Substitutions in a minibinder against archaeal prefoldin subunit beta

The target is prefoldin subunit beta from Archaea.

Target sequence: MDNIPPKVQNQIAQFQQLTQQIQMVTTQKIQLEAQGKELDRTVQELEKAPEDSAVFKNVGTLLVQVKDRQSLVTELKEQKETVEVRVKTLERQDKHLRERHQTLQSQITQALQGGSAKASDEDSN

Starting binder sequence: MSDEEIREIVRLALRKIKERRRRAGDNASEYEAEVEIEYGGKKLRVTVWYSERTGVVAALIEELN

Backbone model:
Amino acid sequence: MDNIPPKVQNQIAQFQQLTQQIQMVTTQKIQLEAQGKELDRTVQELEKAPEDSAVFKNVGTLLVQVKDRQSLVTELKEQKETVEVRVKTLERQDKHLRERHQTLQSQITQALQGGSAKASDEDSN
Amino acid sequence: MSDEEIREIVRLALRKIKERRRRAGDNASEYEAEVEIEYGGKKLRVTVWYSERTGVVAALIEELN
């Protein structure tokens, strides 16, 4: 009975897509932050271990011995830096998506409250 | 002790730690553990500092008298 104009229907669909994208970005960010904390914790555990302990990495079902402990620590710290860069990228994406999400929400609200009409032609640059 | 023997002892220790946690129903993160292993007729204490998520393990093996 109530027919929403096609333009507004498209805006609602875009709004729903943005909501899903924000959720995906948030989930990815949380996962990367957890990975970064685990990398930090791994370095801390290696530092607790005695110098004469044997060090290994799990590779599939195998333990591969690491003879150069310091090289492994350097690798873990590099992985942490990569994770940090990726988190910052996701933070920028999140901000961008949320800004578009809010703008679109306002446009949908405006279109449903007052009708659209002539105002759409008045958008300035 | 050869590198291969050390690897096998650590593998056995990690398996025992995992089974112990499983029987206790313990799902909390664990980063340090100690177990006794029998290997080659000897009793060994294996202390591990480890992370399951990164797969990194440091192990100290001590022979018990």

All structures here are models, and the effects on binding are estimated from them without any experimental test.

The first round puts phenylalanine in place of the binder's Tyr31 and valine in place of Trp49. On the first strand, Tyr31 hydrogen bonds to target Glu38 and lies against Arg41 and Glu45, while Trp49, on the second, covers target Glu45, Ala49 and Pro50. The pair is predicted to impair binding severely. The variant cannot be placed reliably on the target, and either the missing hydroxyl or the loss of the broad indole could be responsible.

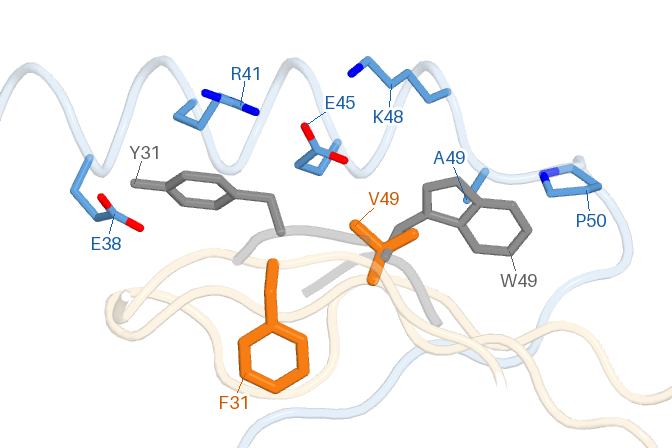
Phe31 and Val49 laid onto the earlier pose near target Glu38, Glu45 and Pro50, with old side chains gray, new ones orange and target residues blue. These views use one predicted model apiece and draw its polar contacts as dashes; a bond that most other predictions lack is treated as absent in the text.

The starting design remains the incumbent, and round two gives it histidine in place of Tyr31 and isoleucine in place of Val57, a third-strand residue whose backbone pairs with target Phe56. Predicted binding is essentially unchanged, so neither substitution is kept. His31 still hydrogen bonds to target Glu38 and Ile57 preserves the pairing, which suggests that a polar ring and a beta-branched side chain are adequate stand-ins.

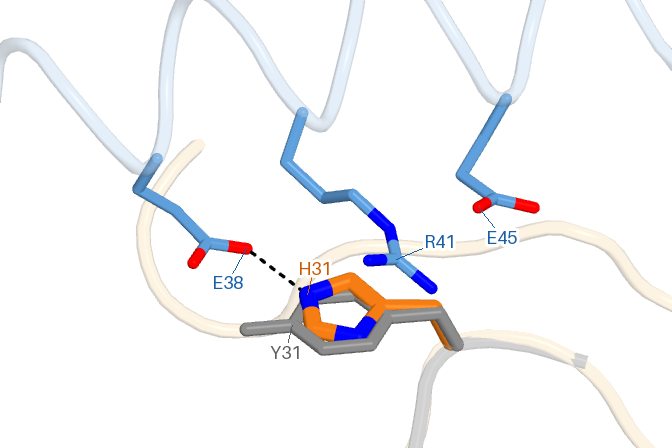
Histidine in place of Tyr31, with target Glu38, Arg41 and Glu45.

Next comes phenylalanine in place of Val10, which sits on the binder's first helix against target Phe56 and Leu63. This is computed to be strongly unfavorable. The ring reaches both partners, but binder Arg7 and Leu14 lose touch with Leu63, as though the extra bulk props the helix away from the target's strands.

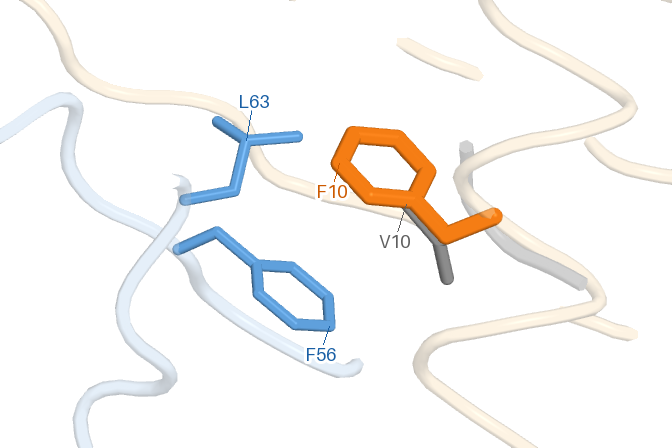
Phenylalanine in place of Val10, with target Phe56 and Leu63.

Round four combines histidine in place of Glu32, which lies near the like-charged target Glu45, with isoleucine in place of Ala59, whose backbone bonds to target Ala54. The variant is expected to be a weaker binder. His32 finds no lasting partner. Ile59 keeps the backbone bond and reaches target Phe56, while binder Arg7 and Leu14 again leave target Leu63. Crowding under the helix is plausible, though the two substitutions are not separated.

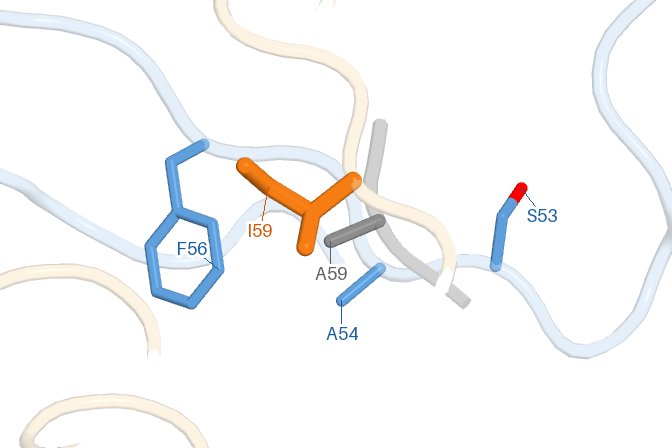
Isoleucine in place of Ala59, with target Ser53, Ala54 and Phe56.

The fifth round has tryptophan in place of Arg7, a helix residue resting on target Phe56 and Leu63, and once more valine in place of Trp49. Binding is predicted to be greatly impaired. The binder shifts, leaving Trp7 touching only target Leu63 and Val49 only Glu45, and binder Thr54 parts from target Glu38. Both positions cover less of the target, so either may contribute.

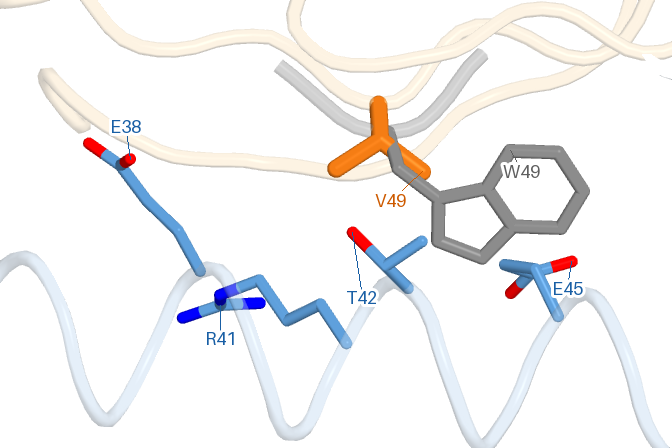
Valine in place of Trp49, with the old binder laid onto the new pose near target Arg41, Thr42 and Glu45.

Phenylalanine in place of Tyr31 returns in round six, now with alanine in place of Glu32, the acid near target Glu45. The combination is computed to be highly unfavorable, and no dependable complex emerges. Both Phe31 variants fare badly while the His31 variant holds steady, hinting that the hydrogen bond to target Glu38 matters in this design, although position 31 never changes alone.

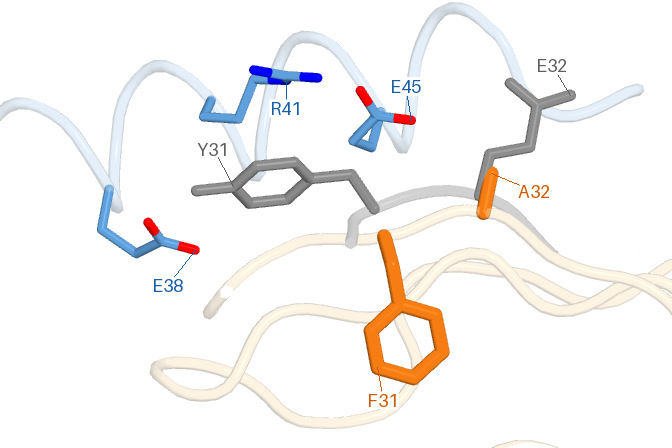
Phe31 and Ala32 laid onto the earlier pose, with target Glu38, Arg41 and Glu45.

Round seven tries tryptophan in place of Ile6, a helix residue touching target Phe56, and methionine in place of Trp49, the ring over target Ala49 and Pro50. A much weaker binder is expected. Its position on the target is uncertain, so one can only suppose that the new indole crowds Phe56 or that flexible methionine is a poor replacement for a flat ring.

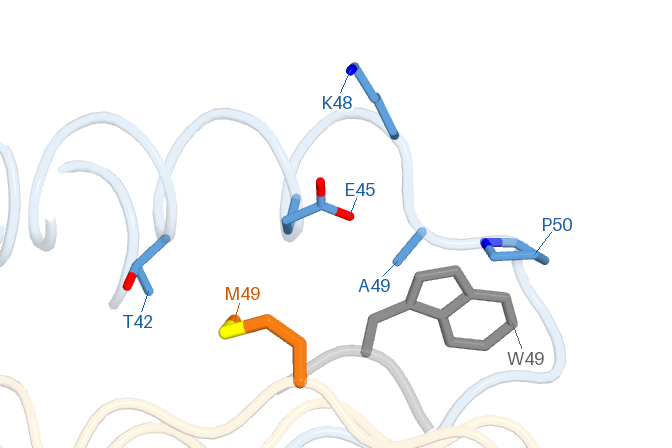
Methionine in place of Trp49, with target Glu45, Ala49 and Pro50.

In round eight the sole substitution is tyrosine in place of Asp3, which forms a salt bridge from the start of the helix to target Lys67. It is predicted to impair binding sharply, and the model settles on no trustworthy arrangement. Losing the charge pair may contribute, as may fitting a large ring at this edge of the interface.

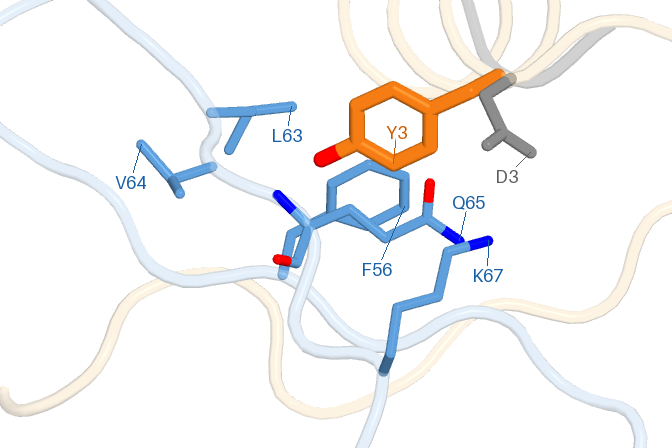
Tyrosine in place of Asp3, laid onto the earlier pose near target Phe56, Gln65 and Lys67.

Round nine puts valine in place of Ala59, the backbone partner of target Ala54. The computed effect is neutral, and the incumbent stays. The backbone bond survives, and a salt bridge appears between binder Glu30 and target Arg41. That bridge also forms in the unfavorable third and fourth rounds, so it says little about the outcome.

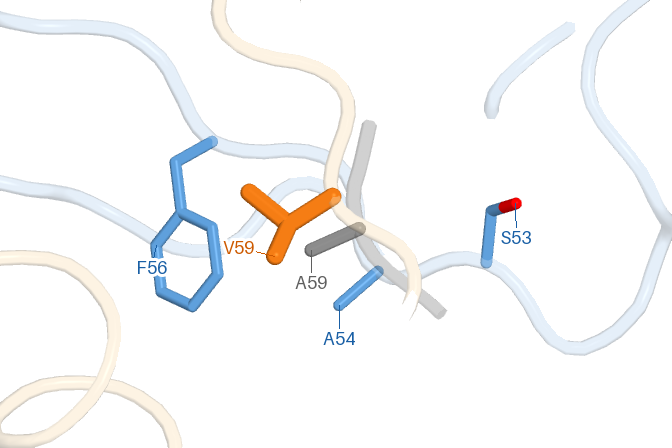
Valine in place of Ala59, with target Ser53, Ala54 and Phe56.

The tenth round pairs phenylalanine in place of Trp49 with arginine in place of Ser51, a second-strand residue that hydrogen bonds to target Glu38 and Thr42. Together they are computed to be unfavorable. Of the tryptophan's partners, Phe49 retains only target Glu45. Arg51 forms a salt bridge to that same glutamate, but gives up both of the serine's bonds and approaches the positive target Arg41. The new bridge apparently cannot cover these costs.

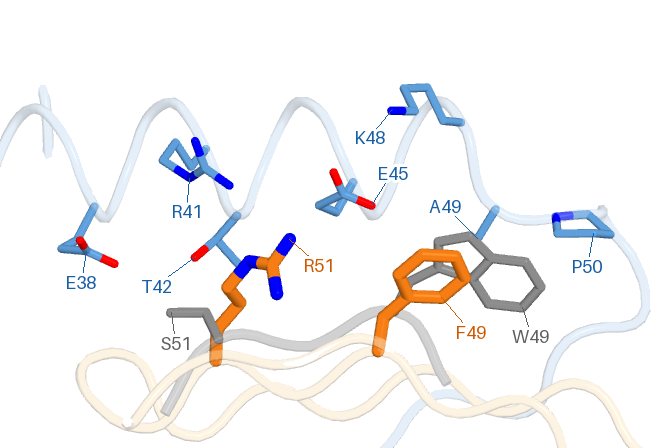
Phe49 and Arg51, with target Glu38, Arg41, Thr42 and Glu45.

Round eleven introduces leucine in place of Arg7, over target Phe56 and Leu63, and tyrosine in place of Thr54. This loop threonine nestles against Glu38, Leu39 and Thr42 of the target helix and hydrogen bonds to Thr42. The prediction is a far weaker binder, with no reliable docking. Tyrosine may be too large for the threonine's niche, but the helix substitution could equally be to blame.

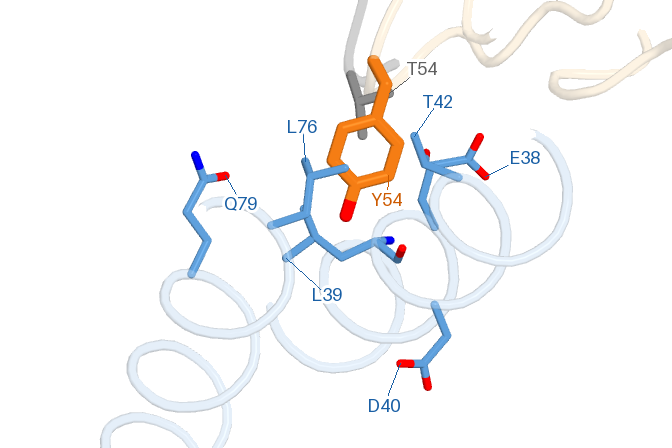
Tyrosine in place of Thr54, laid onto the earlier pose near target Glu38, Leu39 and Thr42.

The same two regions change in round twelve, with leucine in place of Val10, beside target Phe56 and Leu63, and aspartate in place of Thr54. Predicted binding is badly impaired, and the binding mode is unresolved. Aspartate would bring negative charge next to target Glu38, and leucine adds bulk where phenylalanine was poorly tolerated, so both are suspect.

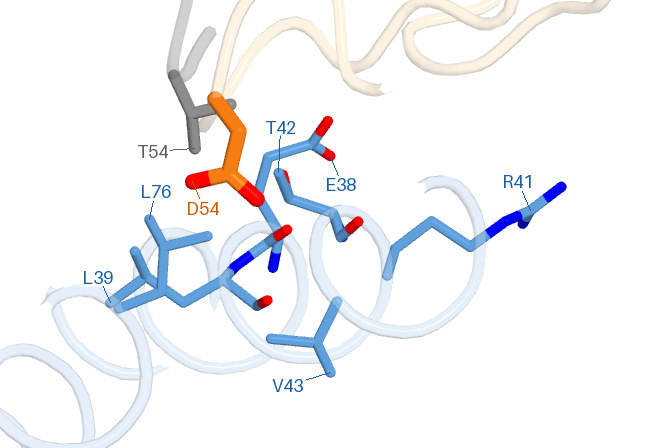
Aspartate in place of Thr54, laid onto the earlier pose near target Glu38, Leu39 and Thr42.

Round thirteen tests aspartate in place of Val57, in the middle of the strand pairing and opposite target Phe56. This is computed to be very unfavorable, leaving no credible model of the complex. Aspartate is a poor strand former and costly to bury, which could explain why it differs so much from isoleucine here.

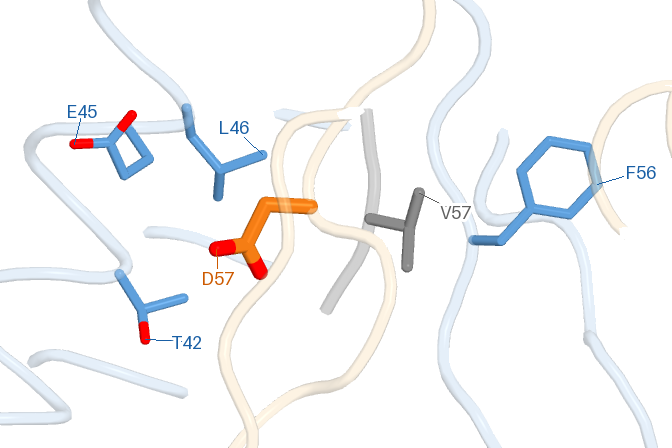
Aspartate in place of Val57, laid onto the earlier pose near target Leu46 and Phe56.

Round fourteen uses proline in place of that same Val57 and glycine in place of Ser51, the hydrogen-bond partner of target Glu38 and Thr42. The variant is expected to bind much more weakly and has no well-defined placement. Proline lacks the amide hydrogen used in strand pairing and glycine lacks the serine hydroxyl, so each may remove an anchor.

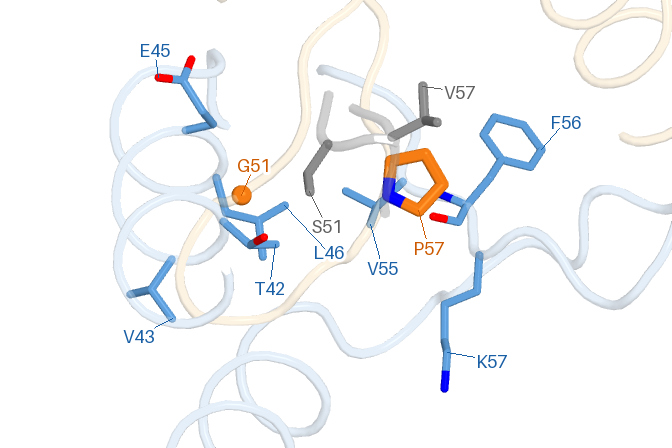
Pro57 and Gly51 laid onto the earlier pose, with target Thr42, Val55 and Phe56.

In round fifteen the substitution is phenylalanine in place of Leu14, further along the helix, where it touches target Leu63. It is predicted to improve binding, and this variant becomes the incumbent. Phe14 spans target Leu63 and Asn58. Binder Tyr50 now also meets Asn58, Val57 leans on target Phe56, and the bridge from binder Glu30 to target Arg41 appears, while Ile6 leaves target Phe56 and Arg7 leaves Leu63. Position 14 seems to have the room for a ring that position 10 lacks.

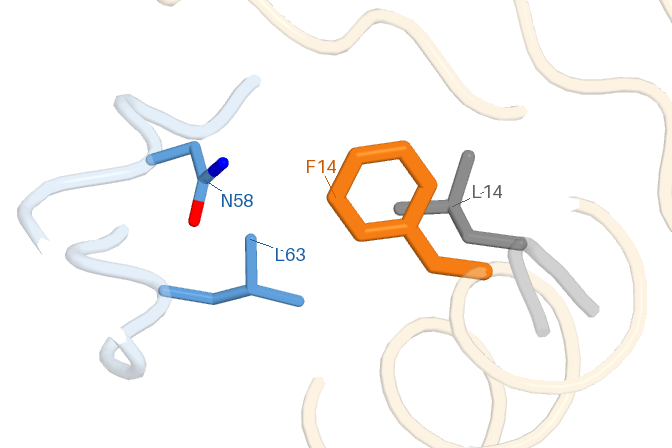
Phenylalanine in place of Leu14, with target Asn58 and Leu63.

With Phe14 retained, round sixteen adds isoleucine in place of Ala58 and glutamine in place of Leu60, both on the third strand. The alanine only grazes target Ala54, and the leucine rests on target Pro50. The result is expected to be a stronger binder, and both substitutions are carried forward. Ile58 reaches target Glu45 and Leu46, while Gln60 stays against Pro50 and adds a hydrogen bond to target Ser53. Binder Val56 loses target Leu46, and Asp3 loses its bridge to target Lys67, evidently dispensable here. Filling space by the target helix and adding a polar contact at its adjoining loop could each help, and the credit cannot be divided.

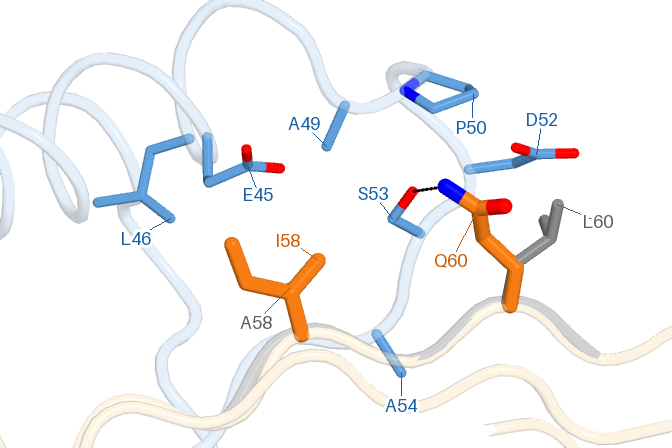
Ile58 and Gln60, with target Glu45, Leu46, Pro50 and Ser53.

Round seventeen gives this incumbent methionine in place of Glu30, which pairs with target Arg41 but sits near the like-charged Glu38, and isoleucine in place of Val48, which has no persistent target contact. Predicted binding hardly moves, and neither is adopted. Met30 lies against both target residues, Ile48 remains out of contact, and binder Val56 regains target Leu46. Removing an attraction and a repulsion together may simply cancel out.

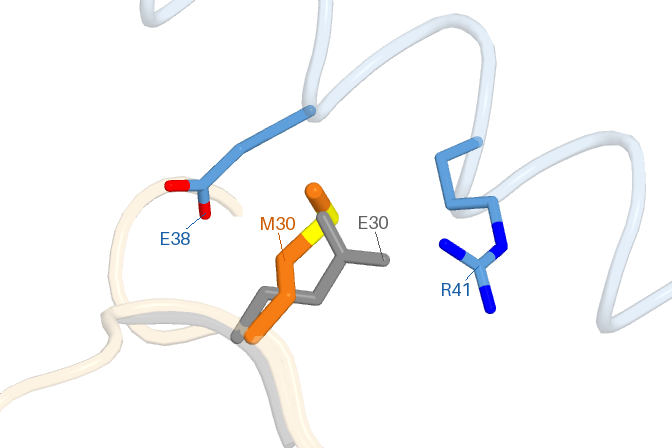
Methionine in place of Glu30, with target Glu38 and Arg41.

Round eighteen places leucine in place of Gly55, whose backbone bonds to target Asn58 at the start of the third strand. The substitution is computed to make little difference and is not kept. Leu55 holds the bond and adds side-chain contact with Asn58, suggesting that the backbone does the useful work here.

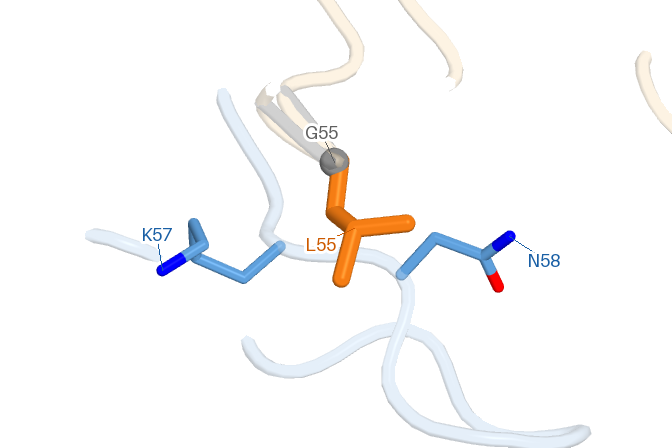
Leucine in place of Gly55, with target Lys57 and Asn58.

The best design is therefore the one from round sixteen, carrying Phe14, Ile58 and Gln60. It has a confidently modeled interface and is predicted to bind far better than the starting design.

Final binder sequence: MSDEEIREIVRLAFRKIKERRRRAGDNASEYEAEVEIEYGGKKLRVTVWYSERTGVVIAQIEELN

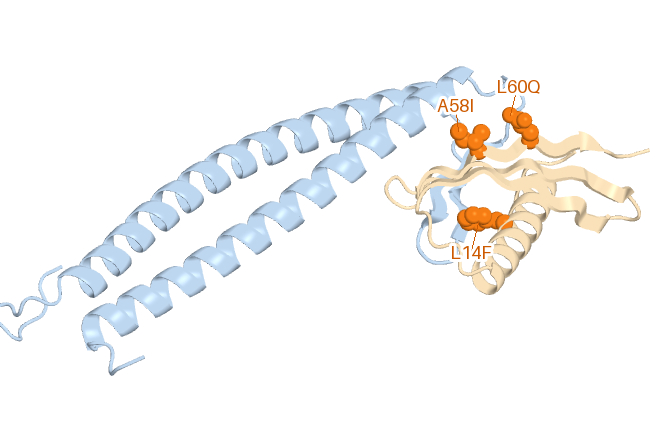
The whole final complex, with the target pale blue, the binder pale orange and the side chains that differ from the start as orange spheres.

The predictions favor a binder that extends the target's sheet, with the backbone of binder positions 55, 57 and 59 bonded to target Asn58, Phe56 and Ala54. Position 57 suits valine or isoleucine, and aspartate or proline is best avoided. Over target Phe56 and Leu63, the binder's helix does best with Arg7, a compact valine at 10 and an aromatic ring at 14. Variants with large rings at 3, 6, 7 or 10 all fare poorly, although only 3 and 10 are changed alone.

Against the target's helices, the favored arrangement has hydrophobic Val56 beside target Thr42 and Leu72, and Ile58 beside target Leu46, with polar Gln60 reaching the loop at target Ser53. The binder's small hydroxyl-bearing Ser51 and Thr54 bond to target Glu38 and Thr42 respectively, and Trp49 now covers target Arg41, Thr42 and Glu45. Every variant replacing one of these three is predicted to be weaker, though always with a second substitution present. Target Glu38 appears to want hydrogen-bond donors, which in the final model include binder Ser29 and the salt-bridging Arg53, but no longer Tyr31. The predictions favor keeping those polar partners and the strand pairing intact, and adding bulk only where there seems to be space to fill.